Biochemist: The target is a Roadblock/LAMTOR2 domain-containing protein from Candidatus Marsarchaeota group 2: MLSTEGVFPSATMYLMYRKVFKYAWIFNFKLSDLLKDIRGSLKSILDQHLKAVILIDRYGTQLASVSSIDLQRETLSKVSAVLYGSAERLGETLSRGSPRYIIIEYNNMVLCIVKTMSGKYVVVGVSDGYTQDIRSKLEGLSVKL

The starting antibody Fv, numbered sequentially along each chain: VH: QVQLVQSGAEVKKPGSSVKVSCKASGGNFRLHLVSWVRQAPGQGLEWMGWIVSIFDMTNYAQKFQGRVIITADESSNTAYMELNSLKSEDTAVYYCAKDGGYDPYDDDTPEIDASDIWGQGTMVTVSS VL: DIVLTQTPLSLPVSLGDQASISCRSSQSLLDSKGNNYLHWYLQKPGQSPKLLIYKASNRLSGVPDRFSGSGSGTDFTLKISRVEAEDLGVYFCSQTLNTPSITFGAGTKLELK

In silico complex, binder last:
Amino acid sequence: MLSTEGVFPSATMYLMYRKVFKYAWIFNFKLSDLLKDIRGSLKSILDQHLKAVILIDRYGTQLASVSSIDLQRETLSKVSAVLYGSAERLGETLSRGSPRYIIIEYNNMVLCIVKTMSGKYVVVGVSDGYTQDIRSKLEGLSVKL
Amino acid sequence: QVQLVQSGAEVKKPGSSVKVSCKASGGNFRLHLVSWVRQAPGQGLEWMGWIVSIFDMTNYAQKFQGRVIITADESSNTAYMELNSLKSEDTAVYYCAKDGGYDPYDDDTPEIDASDIWGQGTMVTVSS
Amino acid sequence: DIVLTQTPLSLPVSLGDQASISCRSSQSLLDSKGNNYLHWYLQKPGQSPKLLIYKASNRLSGVPDRFSGSGSGTDFTLKISRVEAEDLGVYFCSQTLNTPSITFGAGTKLELK
Repeated sequence: MLSTEGVFPSATMYLMYRKVFKYAWIFNFKLSDLLKDIRGSLKSILDQHLKAVILIDRYGTQLASVSSIDLQRETLSKVSAVLYGSAERLGETLSRGSPRYIIIEYNNMVLCIVKTMSGKYVVVGVSDGYTQDIRSKLEGLSVKL
Repeated sequence: QVQLVQSGAEVKKPGSSVKVSCKASGGNFRLHLVSWVRQAPGQGLEWMGWIVSIFDMTNYAQKFQGRVIITADESSNTAYMELNSLKSEDTAVYYCAKDGGYDPYDDDTPEIDASDIWGQGTMVTVSS
Repeated sequence: DIVLTQTPLSLPVSLGDQASISCRSSQSLLDSKGNNYLHWYLQKPGQSPKLLIYKASNRLSGVPDRFSGSGSGTDFTLKISRVEAEDLGVYFCSQTLNTPSITFGAGTKLELK
């Protein structure tokens, strides 16, 4: 995060990447500011194809959620967390580790799920079609988390 | 509406430890700053520390650093405060409390950065 | 740690009186965004504290409008325009400024004469 121009001392950026509790308490910390910054990052990647982006923990709790379409986001979040956990168990059974991403193609809709760099969170994207750009946008967010 | 229900009263000997639980119902506290605050009989409120479980982050008051451990168990929706090496001056009511939090759907909701929901309190008595 | 000094420590009143409670902070509680991170709680006998006012002047939903908070920086006041019986108890100020700790004032006991 040093590349983000003086944001490194900010509690928001430092807390997202380091999880070093002593550095967190040295800098000003407001949970609401951190969560609003995360939501802003999700909002910035919406476009004409990527209609919703939801960041969840492994239990389906939404950290932040943005959507330009009507979705049952609570249900989607909980089911997506279970789906990702099941995919991990499949990977264990196959001796291949965690999935790199999950794509489900429905009629006129694509669900894309990636794990964040920390492994603690999951990014869920909903688009009207799948392209490499959609996956790449979600993976870009996951590096920061 | 979220409610916080704490474990029952405890009587402890000096030198022992206590672990107080705080279970959330009607919602969860993962997106909230959850604080532990104690109150000795007839005295004021003393902050001990907080946890933000969604980020696995804790912070402790200097007075309790090294003696207090605050944790959370996501599967049971329960936070814990463990206080070690108990002394008679640790006799107090122990509260858990959460802040008002943040609406993940809406930037315009006013944030409440203060503890708005409190558990009922857990009396811990330390006596020989 | 930020020290909060409340005055008075005891405030005897008659029902219907106006009451005023002061909280002074050892440091400014005003951030760069213009928010004052000073909060007011009421603890009635045998109960947990209840939040009344957050960020110096914002009444929590359900708190009667006879309660008002004011002040900025280091000096803050809680006023009760017409004290009712359910207002009796101990009032605490608290700060949550962007530092690693949370602190409370010593409390002001609002009680009948």

Structural biologist: All structures and binding effects here are computed, not measured.

Biochemist: VH M57 touches target F29, VH Y105 hydrogen-bonds to target Q62 and R39, and VH E111 pairs with target K36. Does M57K + Y105F + E111D improve or spoil binding?

Structural biologist: Neither, by prediction. VH K57 meets target W25, and VH D111 keeps the salt bridge. VH F105 loses the Q62 bond but retains its packing, so the hydroxyl seems dispensable.

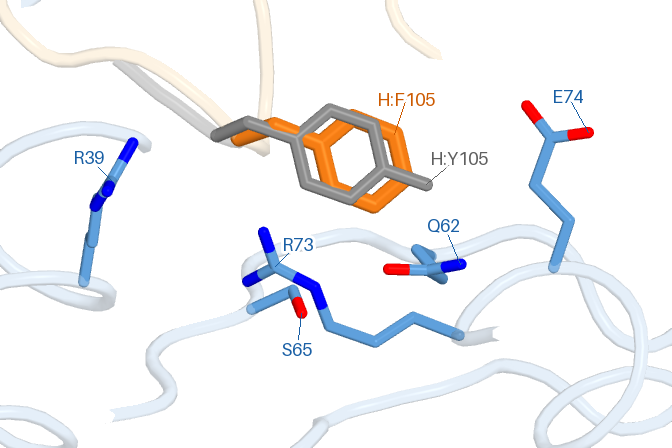
VH Y105F beside target R39, Q62 and R73, with the old side chain gray, the new orange and the target blue. Only one of the repeated predictions is pictured each time, with dashes for its possible hydrogen bonds; the text goes by what most predictions agree on, which may be fewer bonds.

Biochemist: VH L31 rests on target L35, T61 and L63, VH Y102 on target L35 and K36, and VH D106 grazes target R39. Is L31S + Y102D + D106E a downgrade?

Structural biologist: No, a predicted lateral move. All three new residues make only glancing contact, suggesting the lost packing is not essential.

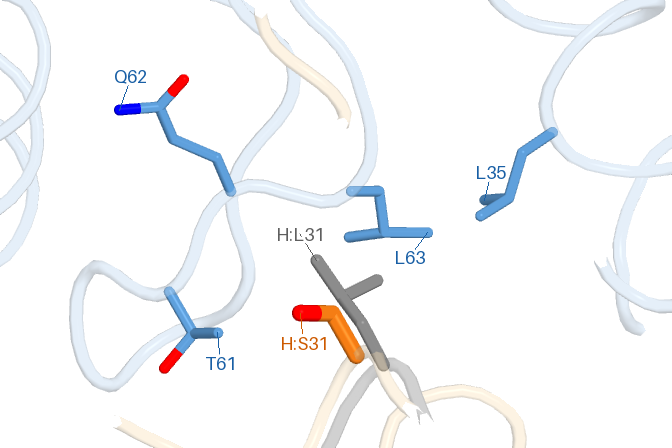
VH L31S near target L35, T61 and L63.

Biochemist: VH F55 nestles among target L31, L34, L35, I38, L63 and Y121. Should F55E + Y102L + Y105R, all in VH, bind worse?

Structural biologist: Yes, it is predicted worse, with no reliable pose. Burying a charge in that hydrophobic pocket is a likely cost, though the other edits may contribute.

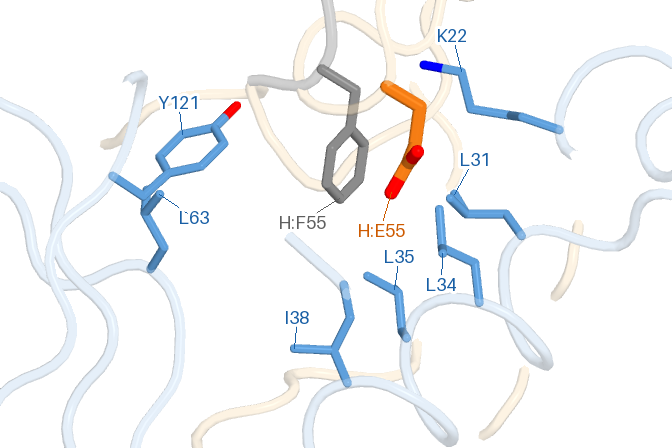
VH F55E among target L31, L35, I38 and Y121.

Biochemist: VH D107 forms a salt bridge with target R39, while VH D113 brushes target K30 and S32. Does D107G + D113W help or hurt?

Structural biologist: It hurts the prediction, and the placement becomes uncertain. Glycine cannot pair with R39, and tryptophan may crowd its neighbors.

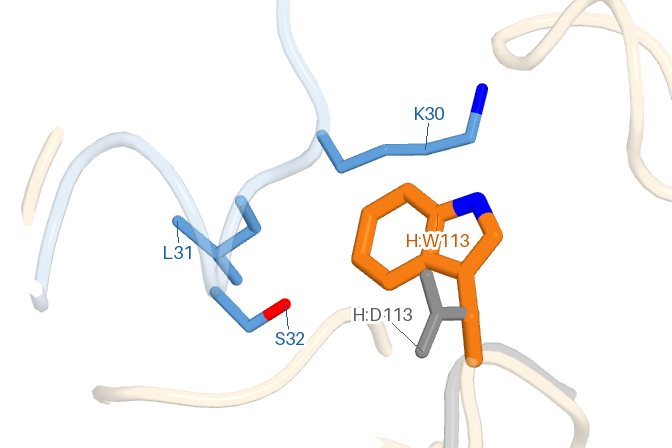
VH D113W beside target K30, L31 and S32.

Biochemist: VH D56 pairs with target K120, and VH M57 lies against target F29. Is D56W + M57L a step down?

Structural biologist: No, a predicted upgrade, and it becomes the current lead. VH W56 only skims K120, while VH L57 settles against target W25. VH Y102 and D107 gain hydrogen bonds to target L63 and K36, so the benefit may be indirect.

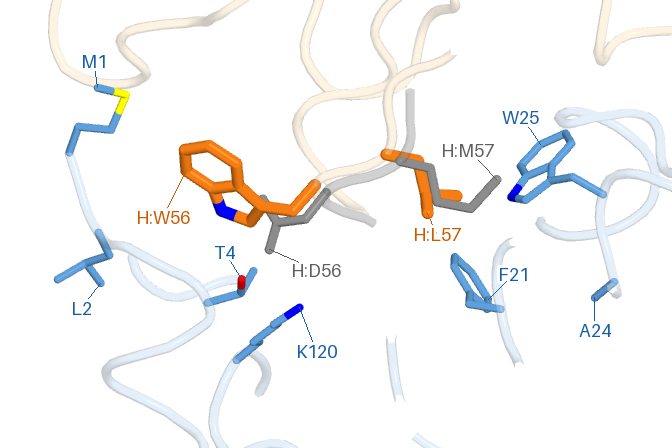
VH D56W + M57L near target W25 and K120.

Biochemist: VH F55 still fills its pocket, and VH D113 now hydrogen-bonds to target S32. Should F55I + D113E bind worse than the current lead?

Structural biologist: Yes, worse in the model. VH E113 keeps the bond, but VH I55 trades the pocket contacts for target F29. Hydrophobicity alone seems insufficient there.

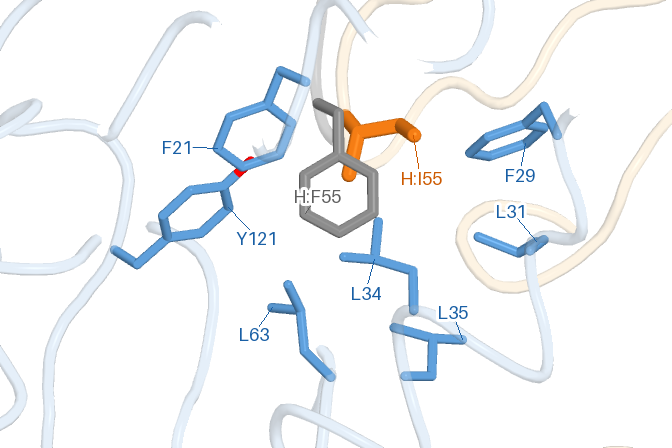
VH F55I with target F29, L31, L35 and Y121.

Biochemist: VH W56 skims target K120, and VH E111 contacts target S32 and K36. Does W56D + E111T improve or spoil things?

Structural biologist: It seems to do neither in the prediction. VH D56 regains the K120 salt bridge, while VH T111 loses the one to K36. These may cancel, or neither may matter much.

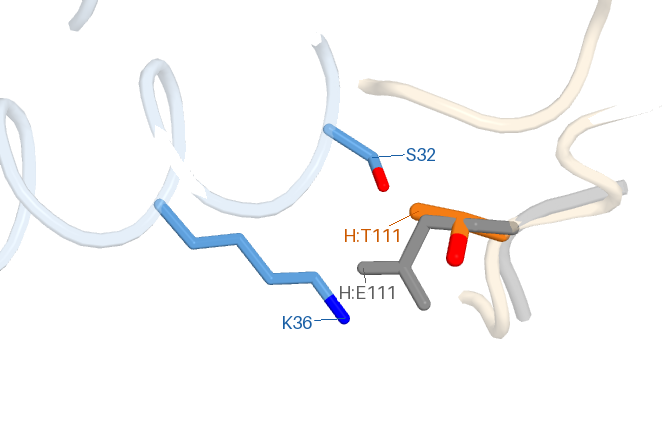
VH E111T beside target S32 and K36.

Biochemist: VH Y102 contacts target L35 and L63, VL N98 grazes target K30, and VL P100 touches target I26. Is VH Y102N + VL N98L + VL P100F a downgrade?

Structural biologist: Yes, a large predicted one. Without a dependable pose, no single edit can be blamed.

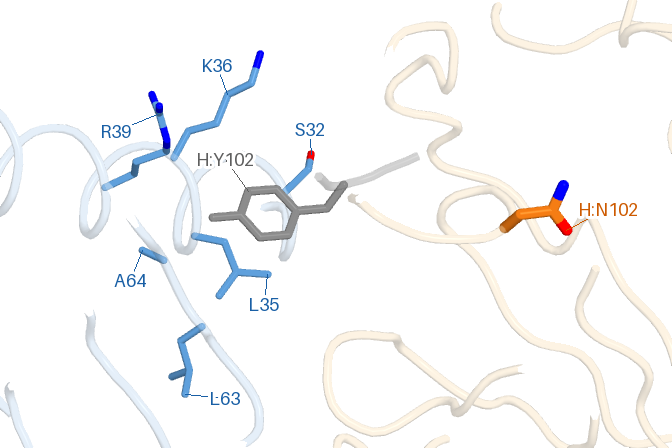
VH Y102N laid onto the earlier pose, near target S32, L35 and L63.

Biochemist: VH L57 sits against target W25, and VL I102 has no consistent contact. Should VH L57K + VL I102P bind worse?

Structural biologist: No, it is expected to be about level. VL P102 makes no lasting contact either. VH K57 still meets W25, perhaps because lysine's aliphatic stem can stand in for leucine.

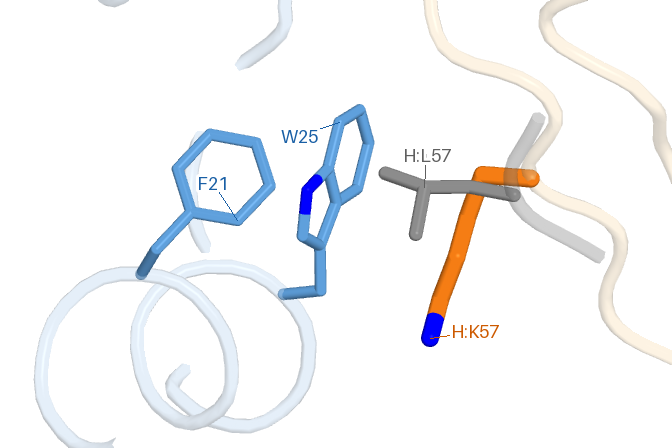
VH L57K beside target F21 and W25.

Biochemist: VH L31 and Y102 both touch target L35 and L63, and VL Y37 leans on target K30. Does VH L31F + VH Y102G + VL Y37F help or hurt?

Structural biologist: It badly hurts predicted binding, leaving no credible pose. The new ring at VH 31 might clash, or glycine might loosen CDR-H3.

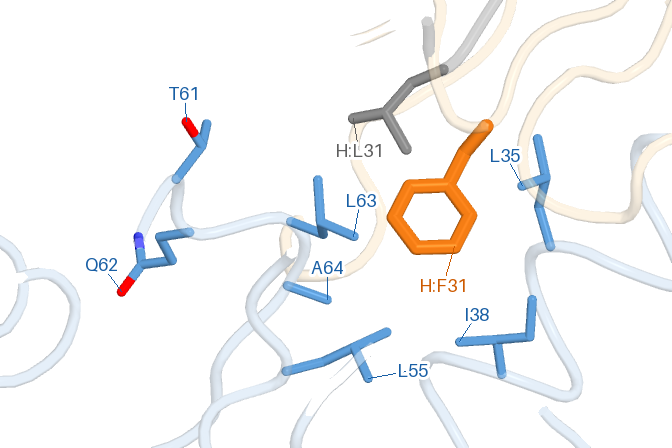
VH L31F near target L35, T61 and L63.

Biochemist: Take those two VH residues again, with VH E111, the partner of target K36. Is L31R + Y102N + E111A a downgrade?

Structural biologist: No, a computed upgrade that takes over as the current lead. VH R31 hydrogen-bonds to the backbone of target Q62 and L63, VH N102 rests on target S32, and VH A111 gives up the salt bridge. Arginine plausibly suits the exposed carbonyls of that strand, though its effect is not isolated.

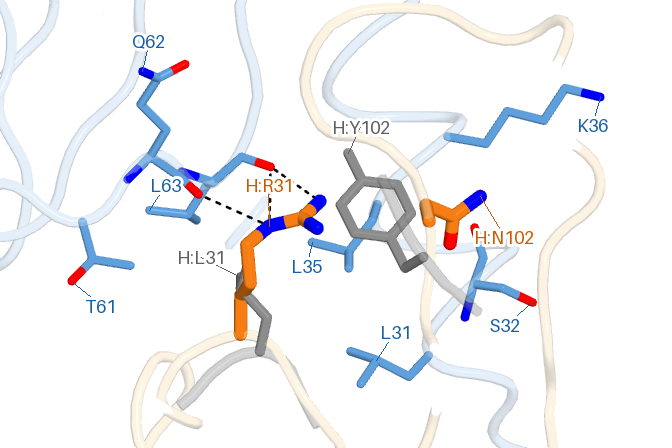
VH L31R + Y102N near target S32, Q62 and L63.

Biochemist: VH R31 holds that strand, and VH D107 pairs with target R39. Should R31K + D107E bind worse?

Structural biologist: Yes, the prediction is weaker. VH E107 pairs with both target R39 and K43, but VH K31 bonds only to target Q62, and VH Y105 loses its bond to R39. Lysine probably cannot span two carbonyls as arginine does.

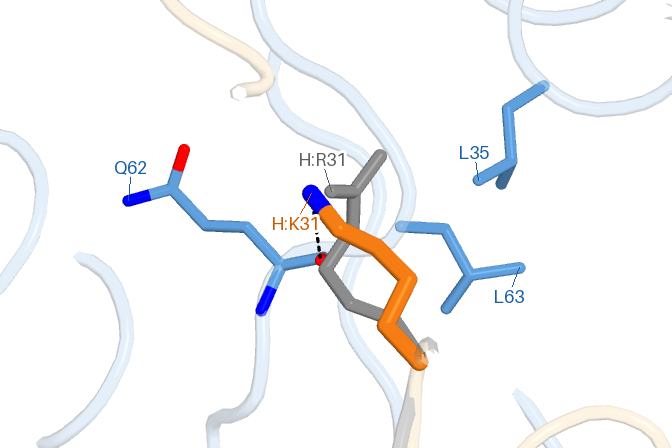
VH R31K beside target L35, Q62 and L63.

Biochemist: VH R30 engages target D57, Y59 and T61, while VH D113 and VL T99 hydrogen-bond to target S32 and F29, respectively. Does VH R30N + VH D113N + VL T99V improve or spoil binding?

Structural biologist: It spoils the prediction severely. VH N30 manages only a hydrogen bond to D57, and the other two lose theirs. Giving up a salt bridge and several hydrogen bonds together probably explains it.

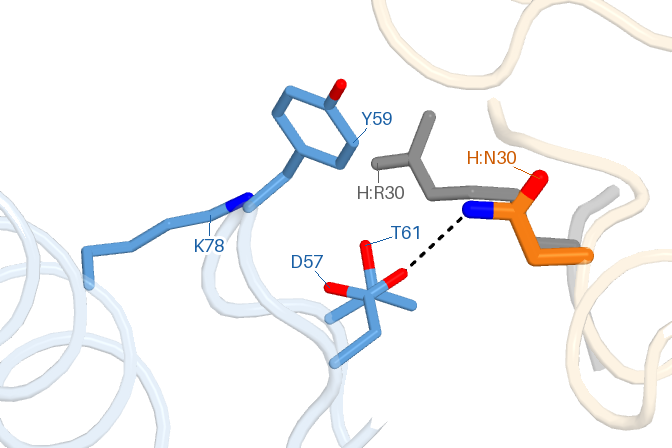
VH R30N near target D57, Y59 and T61.

Biochemist: VL D31 brushes target K30, and VL P100 now only skirts target F27, N28 and F29. Is D31E + P100F a step down?

Structural biologist: No, a predicted step up, making it the current lead. VL F100 packs against target F29, while VL E31 lies near the like-charged target D33, so aromatic packing is the likelier benefit. VL P100F and VH Y102N both appeared in an earlier poor mutant, so context seems to matter.

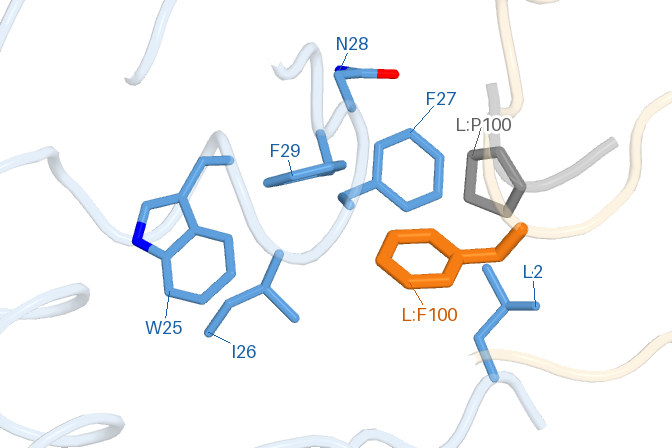
VL P100F beside target W25, I26 and F29.

Biochemist: VH D107 contacts target K36 and R39, and VH D113 bonds to target S32. Should D107L + D113Y bind worse?

Structural biologist: Yes, far worse by prediction, with no trustworthy placement. Again an acid facing basic residues is lost and a ring replaces VH D113, so the two effects remain entangled.

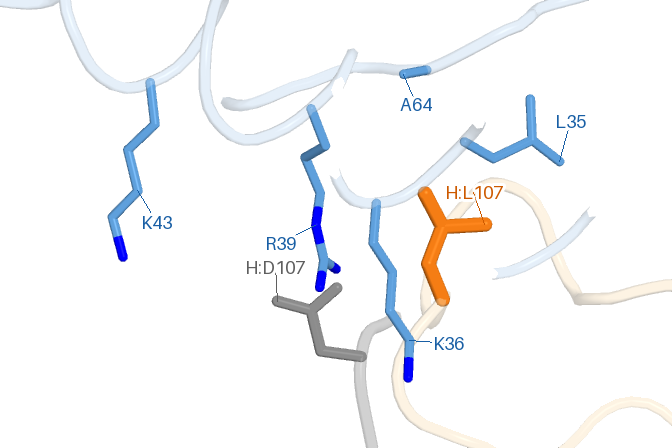
VH D107L near target K36, R39 and K43.

Biochemist: VH V52 touches target L31, VH F55 occupies the pocket, and VH N102 bonds to the backbone of target S32. Does V52F + F55W + N102Y help or hurt?

Structural biologist: Predicted binding falls sharply, and no convincing pose emerges. Three larger side chains may overfill the space around the target's helix.

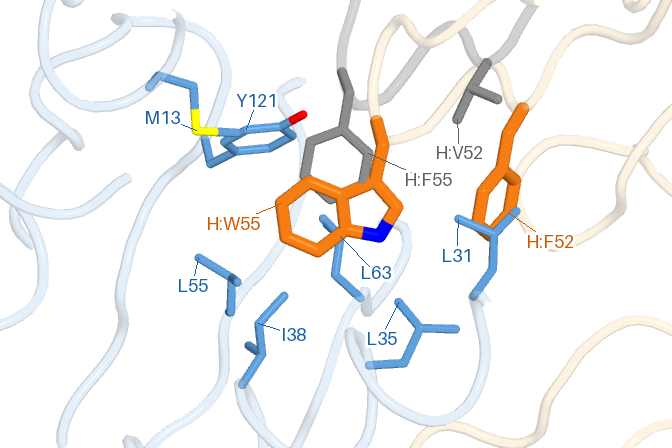
VH V52F + F55W near target L31, L35 and Y121.

Biochemist: VH D106 grazes target R39, and VL F100 lies on target F29. Is VH D106E + VL F100Y a downgrade?

Structural biologist: Yes, a predicted downgrade. VH E106 gains a backbone hydrogen bond to R39 and VL Y100 still meets F29, but the pose moves and VH R31 loses contact with target L35. The contacts do not reveal which edit is responsible.

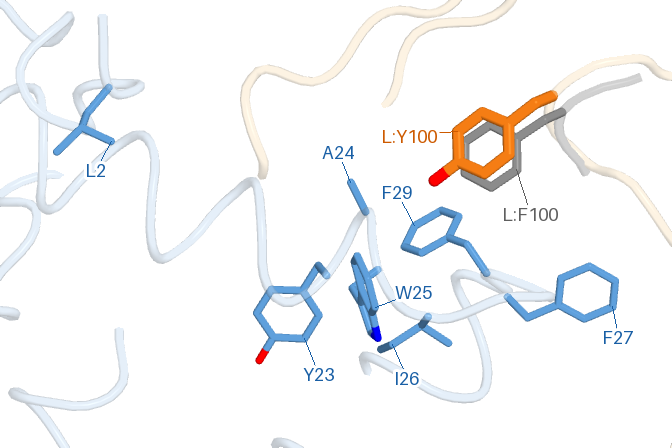
VL F100Y beside target W25, I26 and F29.

Biochemist: Which design comes out best overall?

Structural biologist: The one carrying VH L31R + D56W + M57L + Y102N + E111A and VL D31E + P100F. Its predicted binding is far better than the starting design's, with moderate confidence in the interface: VH: QVQLVQSGAEVKKPGSSVKVSCKASGGNFRRHLVSWVRQAPGQGLEWMGWIVSIFWLTNYAQKFQGRVIITADESSNTAYMELNSLKSEDTAVYYCAKDGGNDPYDDDTPAIDASDIWGQGTMVTVSS VL: DIVLTQTPLSLPVSLGDQASISCRSSQSLLESKGNNYLHWYLQKPGQSPKLLIYKASNRLSGVPDRFSGSGSGTDFTLKISRVEAEDLGVYFCSQTLNTFSITFGAGTKLELK

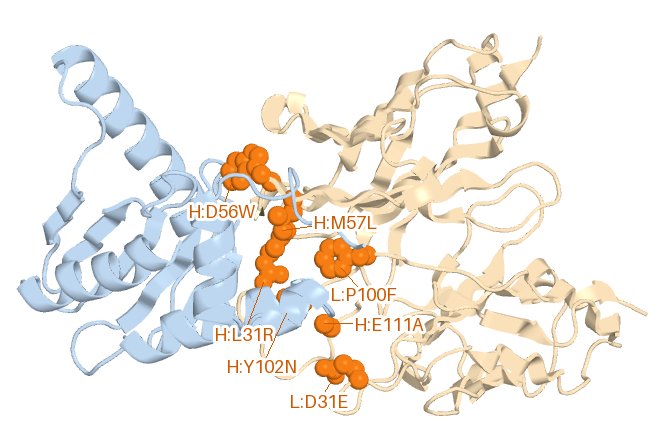
The final complex, target pale blue and binder pale orange, with changed side chains as orange spheres.

Biochemist: What does this target want from a binder?

Structural biologist: The predictions favor a hydrophobic core with well-placed polar partners around it. Phenylalanine at VH 55 fills the pocket around target L31, L35 and Y121, flanked by VH V52 and I54. VH W50 and VL F100 supply rings for target F29.

Around that core, they favor arginine at VH 30 for target D57, and at VH 31 for the backbone of target Q62 and L63, alongside the compact VH N102. Aspartate at VH 107 suits target R39, and an acid at VH 113 reaches target S32. VH 56, 57 and 111 look tolerant.

They argue against replacing VH F55 or R30, removing the acid at VH 107, or adding bulky rings at VH 31, 52 or 113. Each warning rests on combined edits, so it applies less surely to any one position.